Biochemist: How does a binder grip a mostly helical surface where acidic and basic side chains crowd around a few hydrophobic ones? That is the problem at this site on a DUF3644 domain-containing protein from Gammaproteobacteria. The binder is a nanobody, and both chains are numbered sequentially.

The target: MTREDKRILLLEFFREKEERNECFSVVQAAAATGYNTKSIIKYINEKLKGEFIFKSGNNSFTSKGLTKISNYEFIRLMSQSTSSKEITPQERMYQQLIKRSLDAFTLALEVYNRPSLCNRVEAFTILMVNSWELFLKAEILNN

The starting nanobody: QVQLQESGGGLVQAGGSLRLSCAASGNDPGRSSMGWYRQAPGKEREFVAAILSSGYTLYADSVKGRFTISRDNAKNTVYLQMNSLKPEDTAVYYCASLFTGYWGQGTQVTVSS

Co-folded model of the target and the binder:
């Protein structure tokens, strides 16, 4: 299994416990996912405690809110450093520009694939140029 | 409580195909994340495949591209389609509810050379 597969399996473990209103232990989570117990403790303490995972007794935890986040959001959360790594203003702008570029590209494809729209080729061209400009602006920031 | 019953095991020649079934019954059957494990004689039980309640599927590297897990929610049944079988696939195959600790009794799969 890939690293992402294991993270998705861990999320599903938490989701199922949350849906059933069940507590769980670190040992149970490790056994269910193939992570060792040290890794589970690290993930809980560094990334999930206080927001999603709560201690409910001796070696007992509950989950809240993880049924409402996507697999992608969880993988991204688990990849974040909790130490001194924060998203800088430059990194935030880079991410915003990339997102806006991808949104424009997606909209261009949607417009092009709607045969009832007048001027769809012109609209597609404008959106593609905008998408490309945002991508290039993001690449300038990344240098 | 969930009861799991495997079926579809048997003898098959190398390169052949076999489909295993796991019928789930009891409280909330088929809503859980389900998986297949196997155990050859004298070896530890190993993960084969899983289908999560979200529909996401997972495979062991040794079976990727050859085995396919699927679910029929109407029948509360999970399937393991096994293609291009090898003698190394010979084992007792167990169905499991991944996070609740329920196991089936196992079905023997034997792949002859």
């Amino acid at each position: 299994m890939t690293r992402e597969d294991k993270r998705i399996l861990l999320l599903e473990f938490f989701r199922e416990k949350e849906e059933r209103n069940e507590c769980f232990s670190v040992v149970q989570a490790a056994a269910a996912t193939g992570y060792n117990t040290k890794s589970i403790i690290k993930y809980i303490n560094e990334k999930l405690k206080g927001e999603f995972i709560f201690k409910s007794g001796n070696n007992s935890f509950t989950s809240k809110g993880l049924t409402k986040i996507s697999n992608y959001e969880f993988i991204r959360l688990m990849s974040q450093s909790t130490s001194s790594k924060e998203i800088t203003p430059q990194e935030r702008m880079y991410q915003q520009l990339i997102k806006r570029s991808l949104d424009a590209f997606t909209l261009a494809l949607e417009v092009y694939n709607r045969p009832s729209l007048c001027n769809r080729v012109e609209a597609f061209t404008i959106l593609m140029v905008n998408s490309w400009e945002l991508f290039l602006k993001a690449e300038i920031l990344n240098n | 409580q969930v009861q799991l019953q495997e079926s579809g095991g048997g003898l098959v020649q190398a390169g052949g195909s076999l489909r295993l079934s796991c019928a789930a019954s009891g409280n909330d059957p088929g809503r859980s994340s389900m998986g297949w494990y196997r155990q050859a004689p004298g070896k530890e039980r190993e993960f084969v495949a899983a289908i999560l309640s979200s529909g996401y599927t997972l495979y062991a590297d040794s079976v990727k591209g050859r085995f396919t897990i699927s679910r029929d929610n109407a029948k509360n049944t999970v399937y393991l389609q096994m293609n291009s079988l090898k003698p190394e696939d010979t084992a007792v195959y167990y169905c499991a509810s991944l996070f609740t600790g329920y196991w089936g009794q196992g079905t023997q799969v034997t792949v002859s050379s």

Structural biologist: Every structure and effect here comes from computer prediction of the interface, not from measurement. Each step edits the best design so far, the parent.

Biochemist: Where does L58R, in CDR2, stand relative to the parent?

Structural biologist: Behind it in predicted binding. The binder's Leu58 rests against the target's Asp5 and Leu9, while the arginine variant cannot be placed reliably. A nearby acid is apparently not enough to make arginine welcome.

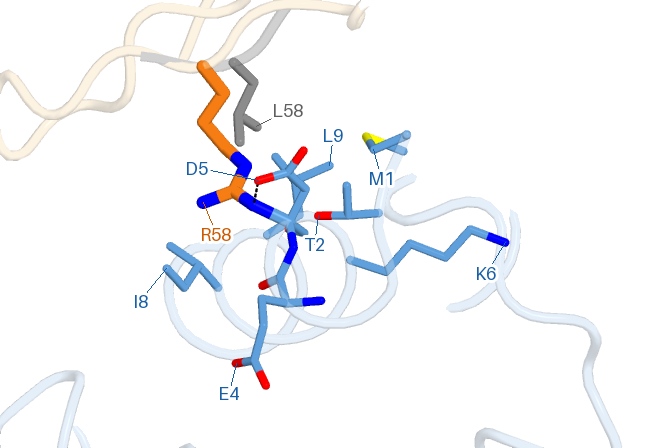
L58R near target Met1, Asp5, Ile8 and Leu9, with the old side chain gray, the new one orange and target residues blue. In every panel, a dashed line is a polar contact in that particular model; some don't hold up in repeat predictions, and the text doesn't count them.

Biochemist: Does F99R, in CDR3, outperform the parent?

Structural biologist: No, it is predicted to underperform. Phe99 lies among the target's Leu9, Glu12, Phe13, Glu16 and Ala32. With arginine, no dependable arrangement emerges. Probably the ring covers a hydrophobic patch that a charged group cannot, despite the flanking glutamates.

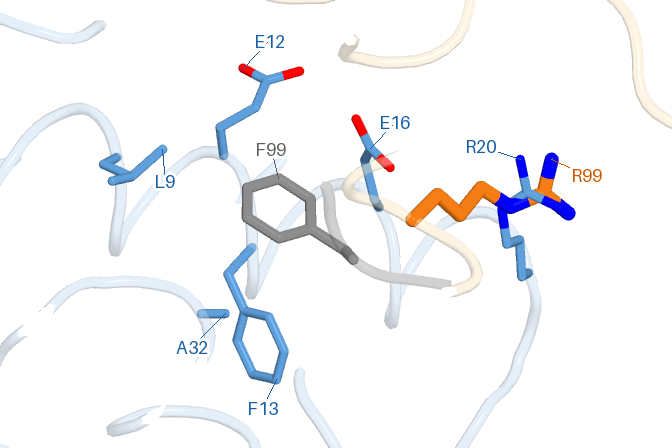
F99R laid onto the parent's pose, near target Leu9, Glu12, Phe13, Glu16 and Ala32.

Biochemist: Would S53A, in CDR2, help or hurt?

Structural biologist: It is predicted to help, and is carried forward. Ser53 hydrogen-bonds to the target's Glu12 through backbone and side chain, whereas alanine only grazes Glu12 and Glu16. But the binder's Ser54 now bonds to Glu12, and its Leu52 gains contact with target Ile8 and Leu9. The loop seems to settle better without that hydroxyl.

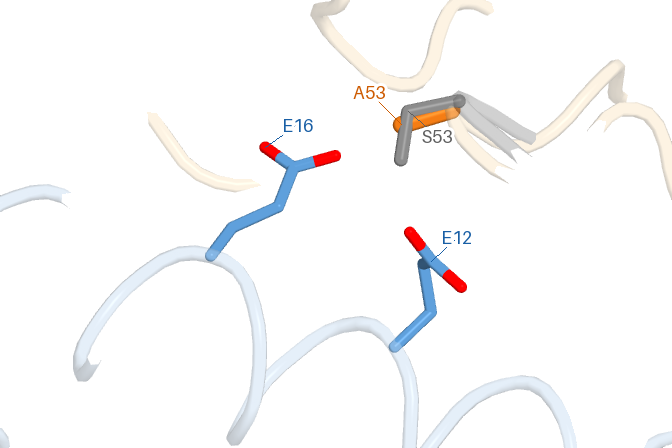
S53A beside target Glu12 and Glu16.

Biochemist: Does S33Y, in CDR1, improve or worsen binding?

Structural biologist: It greatly worsens predicted binding. Ser33 holds the target's Glu16 with backbone and side-chain hydrogen bonds, and the tyrosine variant has no trustworthy placement. I infer that this close approach leaves no room for a ring.

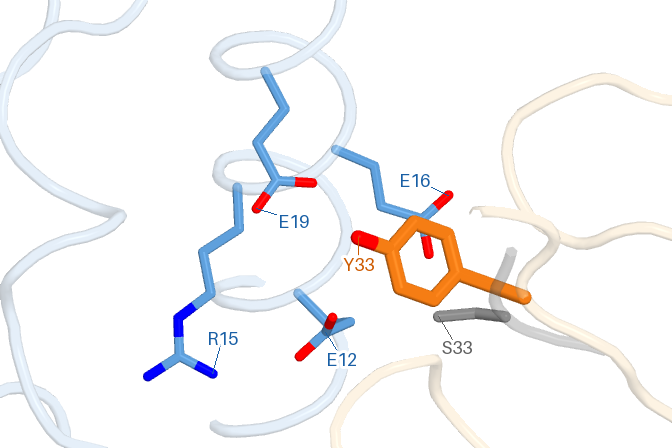
S33Y laid onto the parent's pose, near target Glu12, Arg15, Glu16 and Glu19.

Biochemist: Would T100Y, in CDR3, bind better or worse than the parent?

Structural biologist: Better, by prediction, so it becomes the parent. Thr100 has no consistent partner, but tyrosine lies against the target's Arg20 and Glu22 and hydrogen-bonds to the latter. Its longer reach likely matters, with the ring meeting the carbon stems of charged residues and the hydroxyl meeting the carboxylate.

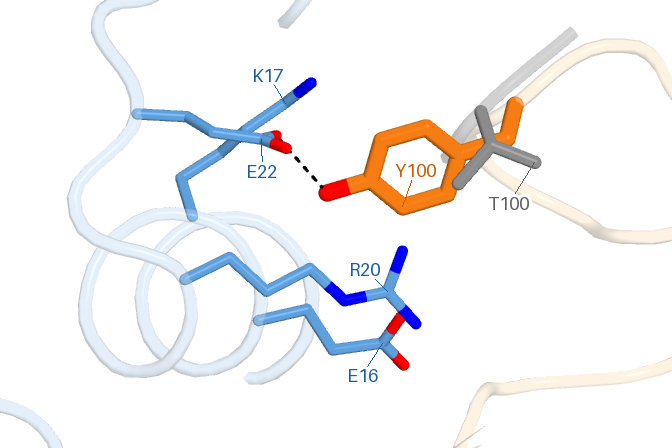
T100Y near target Glu16, Lys17, Arg20 and Glu22.

Biochemist: Where does S54R, in CDR2, stand?

Structural biologist: Ahead of the parent in the prediction, and it is kept. Serine's hydrogen bonds to the target's Glu12 give way to a salt bridge with Glu19, a hydrogen bond to the Thr67 backbone, and contact with Arg15 and Thr67. Those gains appear to outweigh the like charge of Arg15 close by.

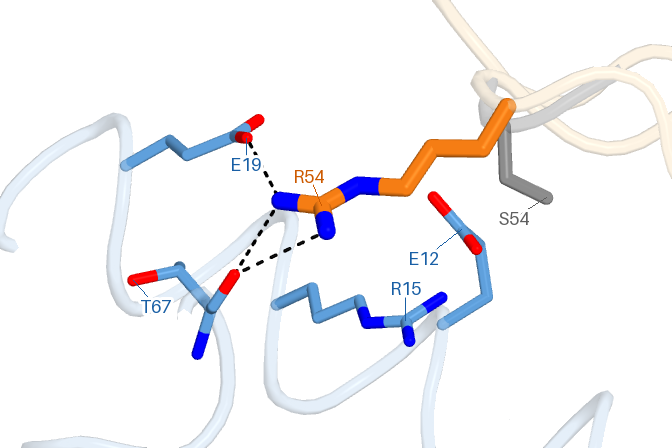
S54R among target Glu12, Arg15, Glu19 and Thr67.

Biochemist: Is it correct that T57L+L58I, both in CDR2, outperforms the parent?

Structural biologist: Yes, it is predicted to, and both edits stay. Position 57 has no lasting target contact either way. Ile58 meets the target's Met1 and Asp5, where leucine meets Asp5 and Leu9, and the binder's Tyr56 now leans against Asp5. The fit near the target's N-terminus may be closer, but neither edit can be credited alone.

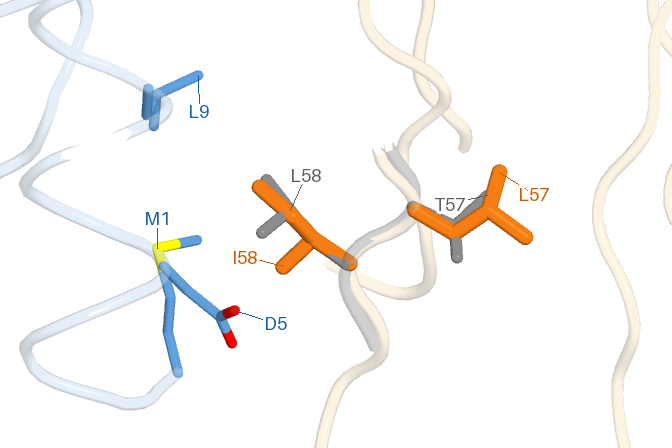
T57L+L58I with target Met1, Asp5 and Leu9.

Biochemist: Would D28P+S32N, in CDR1, help or hurt?

Structural biologist: Neither, as computed, so the parent stays. Asp28 brushes the target's Arg20 and Ser32 hydrogen-bonds to it, but neither replacement engages the target. The binder also loses Ser33's backbone bond to target Glu16 and Tyr100's contact with Arg20. The contacts do not explain why these losses are tolerated.

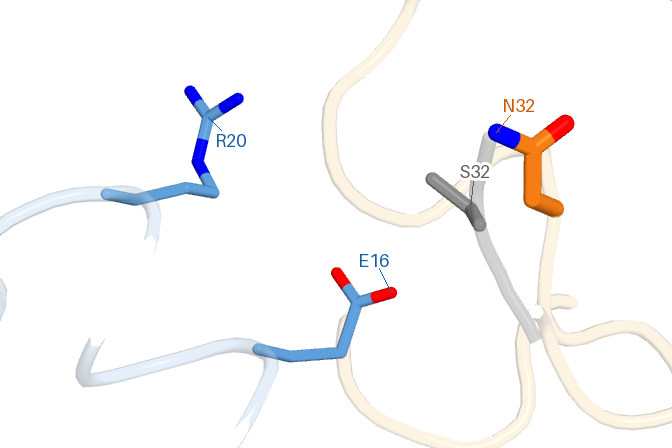
S32N near target Glu16 and Arg20.

Biochemist: Does M34I, also in CDR1, improve or worsen binding?

Structural biologist: It looks neutral in the model and is not adopted. Neither side chain keeps contact with the target. The hydrogen bond from binder Ser32 to target Arg20 disappears again, suggesting that it is dispensable.

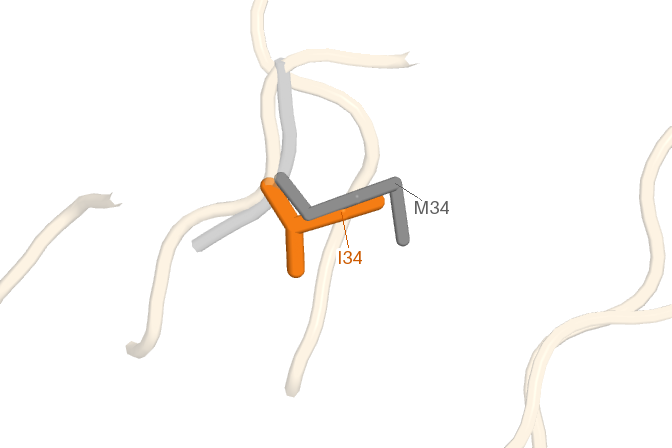
M34I, with no target residue close enough to draw.

Biochemist: Would R54Y+F99S, spanning CDR2 and CDR3, bind better or worse?

Structural biologist: Far worse, by prediction. Tyr54 rests on the target's Glu12, giving up arginine's links to Glu19 and Thr67. Ser99 touches target Phe13 and hydrogen-bonds to Glu16 and Lys17, but loses Leu9 and Ala32. Elsewhere, the binder's Arg31 backbone replaces Ser32 in bonding to target Arg20, and binder Tyr56 stops leaning on Asp5. New polar bonds seemingly cannot replace the ring and salt bridge, though the blame cannot be divided between the edits.

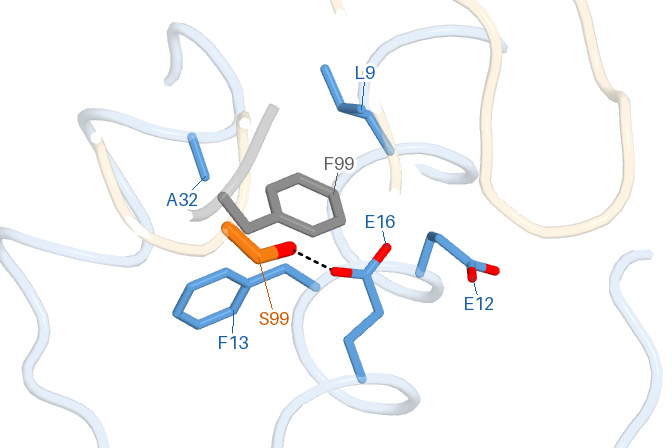
F99S among target Leu9, Glu12, Phe13, Glu16 and Ala32.

Biochemist: Where does G30S, in CDR1, stand?

Structural biologist: Level with the parent in predicted binding, so it is left out. Glycine has no regular partner, and serine only skims the target's Arg20, probably too lightly to matter.

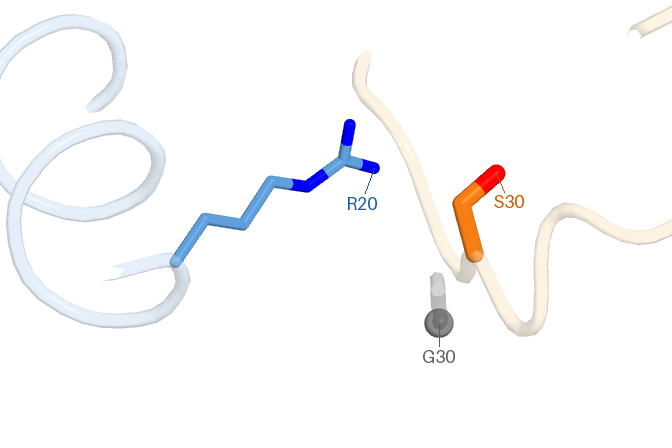
G30S near target Arg20.

Biochemist: Does P29I, next door, outperform the parent?

Structural biologist: No, modelled performance is on par, and proline stays. Neither residue holds on to the target, so the added hydrophobic surface presumably has nothing to cover.

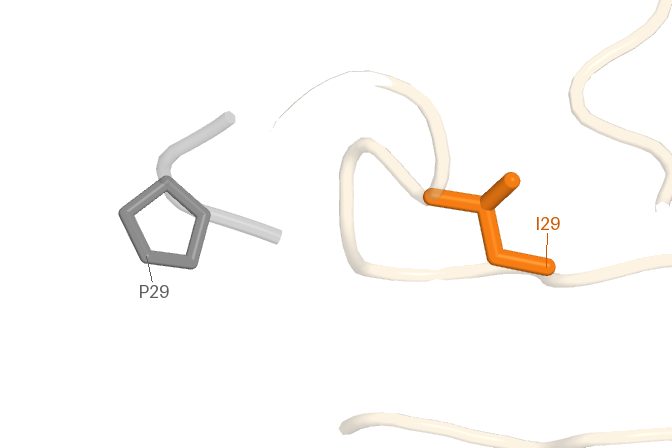
P29I with the parent laid onto the new pose and no target residue close enough to draw.

Biochemist: Would I58Y, back in CDR2, help or hurt?

Structural biologist: It is predicted to hurt badly. Ile58 sits against the target's Met1 and Asp5, while tyrosine leaves the binder's placement uncertain. Taken with the arginine result, this suggests a space suited to a medium aliphatic side chain and not to longer, more polar ones.

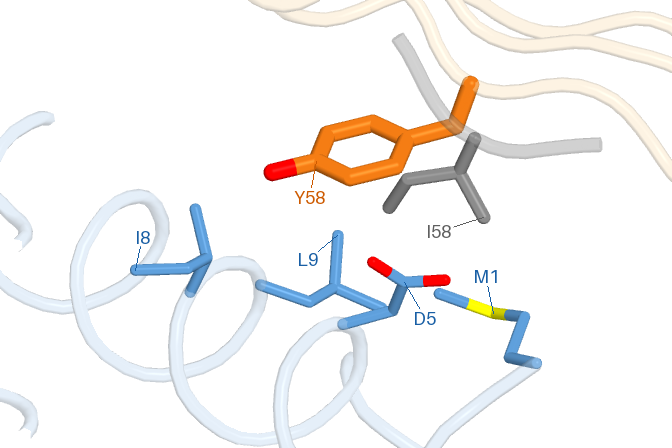
I58Y near target Met1, Asp5, Ile8 and Leu9.

Biochemist: Does D28P alone improve or worsen binding?

Structural biologist: Neither, in the prediction, and the parent is unchanged. Proline drops aspartate's glancing contact with the target's Arg20. Despite their opposite charges, that pair seems to contribute little.

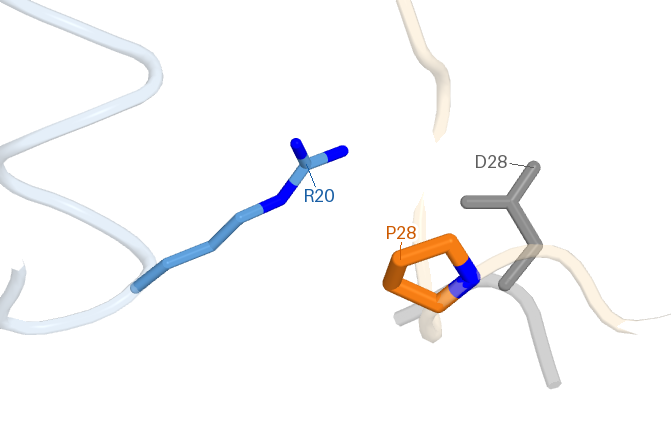
D28P near target Arg20.

Biochemist: Would D28P+P29I together bind better or worse?

Structural biologist: About the same, as computed, so neither is kept. The faint touch on the target's Arg20 goes, and position 29 remains unengaged, matching the single edits.

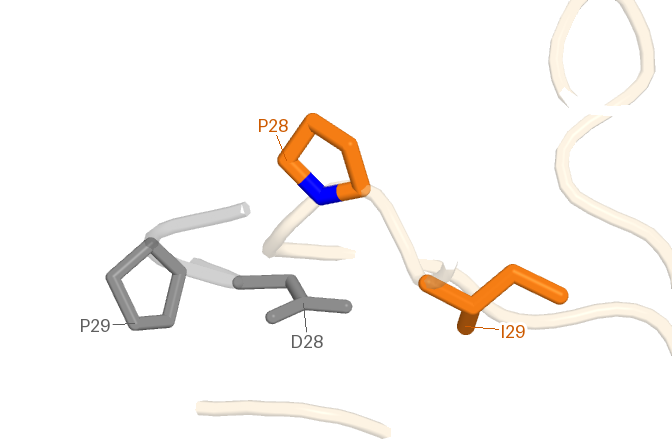
D28P+P29I with the parent laid onto the new pose and no target residue close enough to draw.

Biochemist: Where does A53V, in CDR2, stand?

Structural biologist: Level in predicted binding, so alanine stays. In this parent Ala53 rests against the target's Glu12, whereas valine meets Glu16. The binder's Arg54 leaves target Thr67 and gains a salt bridge with Glu12, while the backbone of binder Arg31 bonds to target Arg20. The gains and losses plausibly cancel.

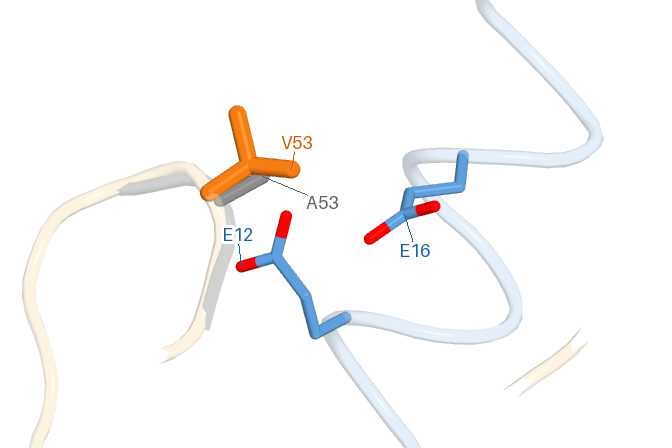
A53V beside target Glu12 and Glu16.

Biochemist: Does P29D, in CDR1, outperform the parent?

Structural biologist: No, it is predicted to be on par and is not taken up. Like proline and isoleucine here, aspartate finds no stable partner on the target.

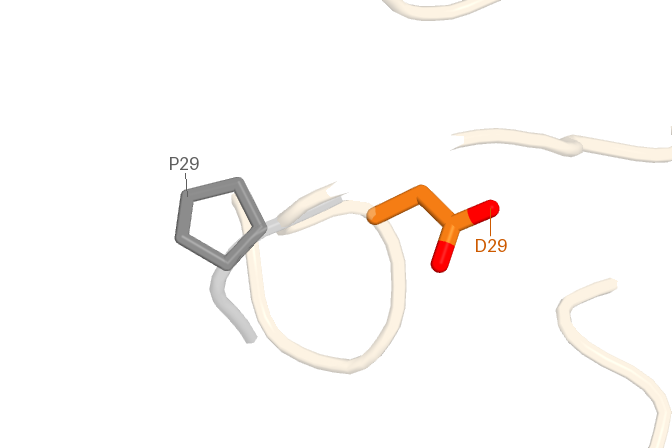
P29D with the parent laid onto the new pose and no target residue close enough to draw.

Biochemist: Would L52D, in CDR2, help or hurt?

Structural biologist: Hurt, and by a large margin in the prediction. Leu52 covers the target's Ile8, Leu9 and Glu12. Aspartate keeps only Glu12, putting two negative charges together. The binder's Arg54 gains a salt bridge to Glu12 but no longer lies against Thr67. Lost hydrophobic contact and repulsion probably both count.

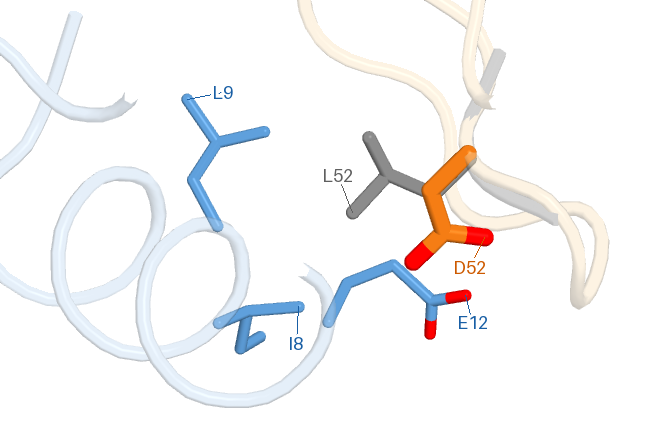
L52D near target Ile8, Leu9 and Glu12.

Biochemist: Which design comes out best overall?

Structural biologist: The one carrying S53A+S54R+T57L+L58I+T100Y. Its predicted binding is far better than the starting design's, with moderate confidence in the modelled interface.

Its sequence: QVQLQESGGGLVQAGGSLRLSCAASGNDPGRSSMGWYRQAPGKEREFVAAILARGYLIYADSVKGRFTISRDNAKNTVYLQMNSLKPEDTAVYYCASLFYGYWGQGTQVTVSS

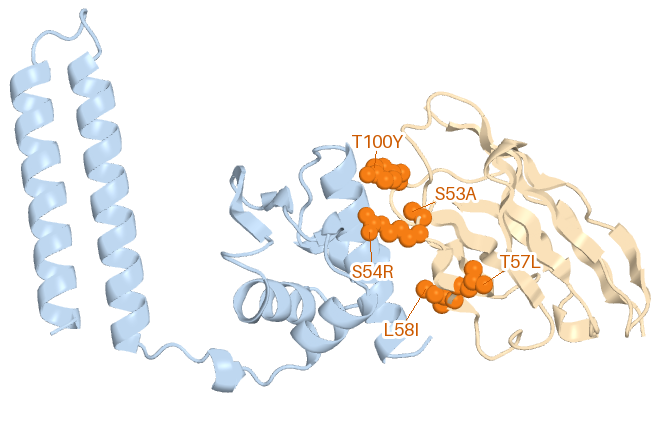
The whole final complex, with the target pale blue, the binder pale orange and side chains that differ from the start as orange spheres.

Biochemist: So what does this target want from a binder?

Structural biologist: The predictions favor a hydrophobic center, with the binder's Phe99 over the target's Leu9, Phe13 and Ala32, its Leu52 over Ile8 and Leu9, and a medium aliphatic residue at binder position 58 beside Asp5. Binder Tyr56 and framework Phe47 add contacts near the target's N-terminus, though no edit tests them.

Around that center, they favor polar groups of suitable reach: a small Ser33 for the target's Glu16, a long Arg54 for its Glu19 and Thr67, and Tyr100 for its Glu22, with the ring against Lys17 and Arg20. Binder position 53 suits a small nonpolar residue, alanine or valine, while the edits at 28 to 30, 32 and 34 make little difference.

They argue against a bulky ring at binder position 33, an acid at 52, arginine or tyrosine at 58, and giving up the ring at 99. Even on this glutamate-rich surface, positive charge is favored where it reaches a partner without displacing a hydrophobic contact.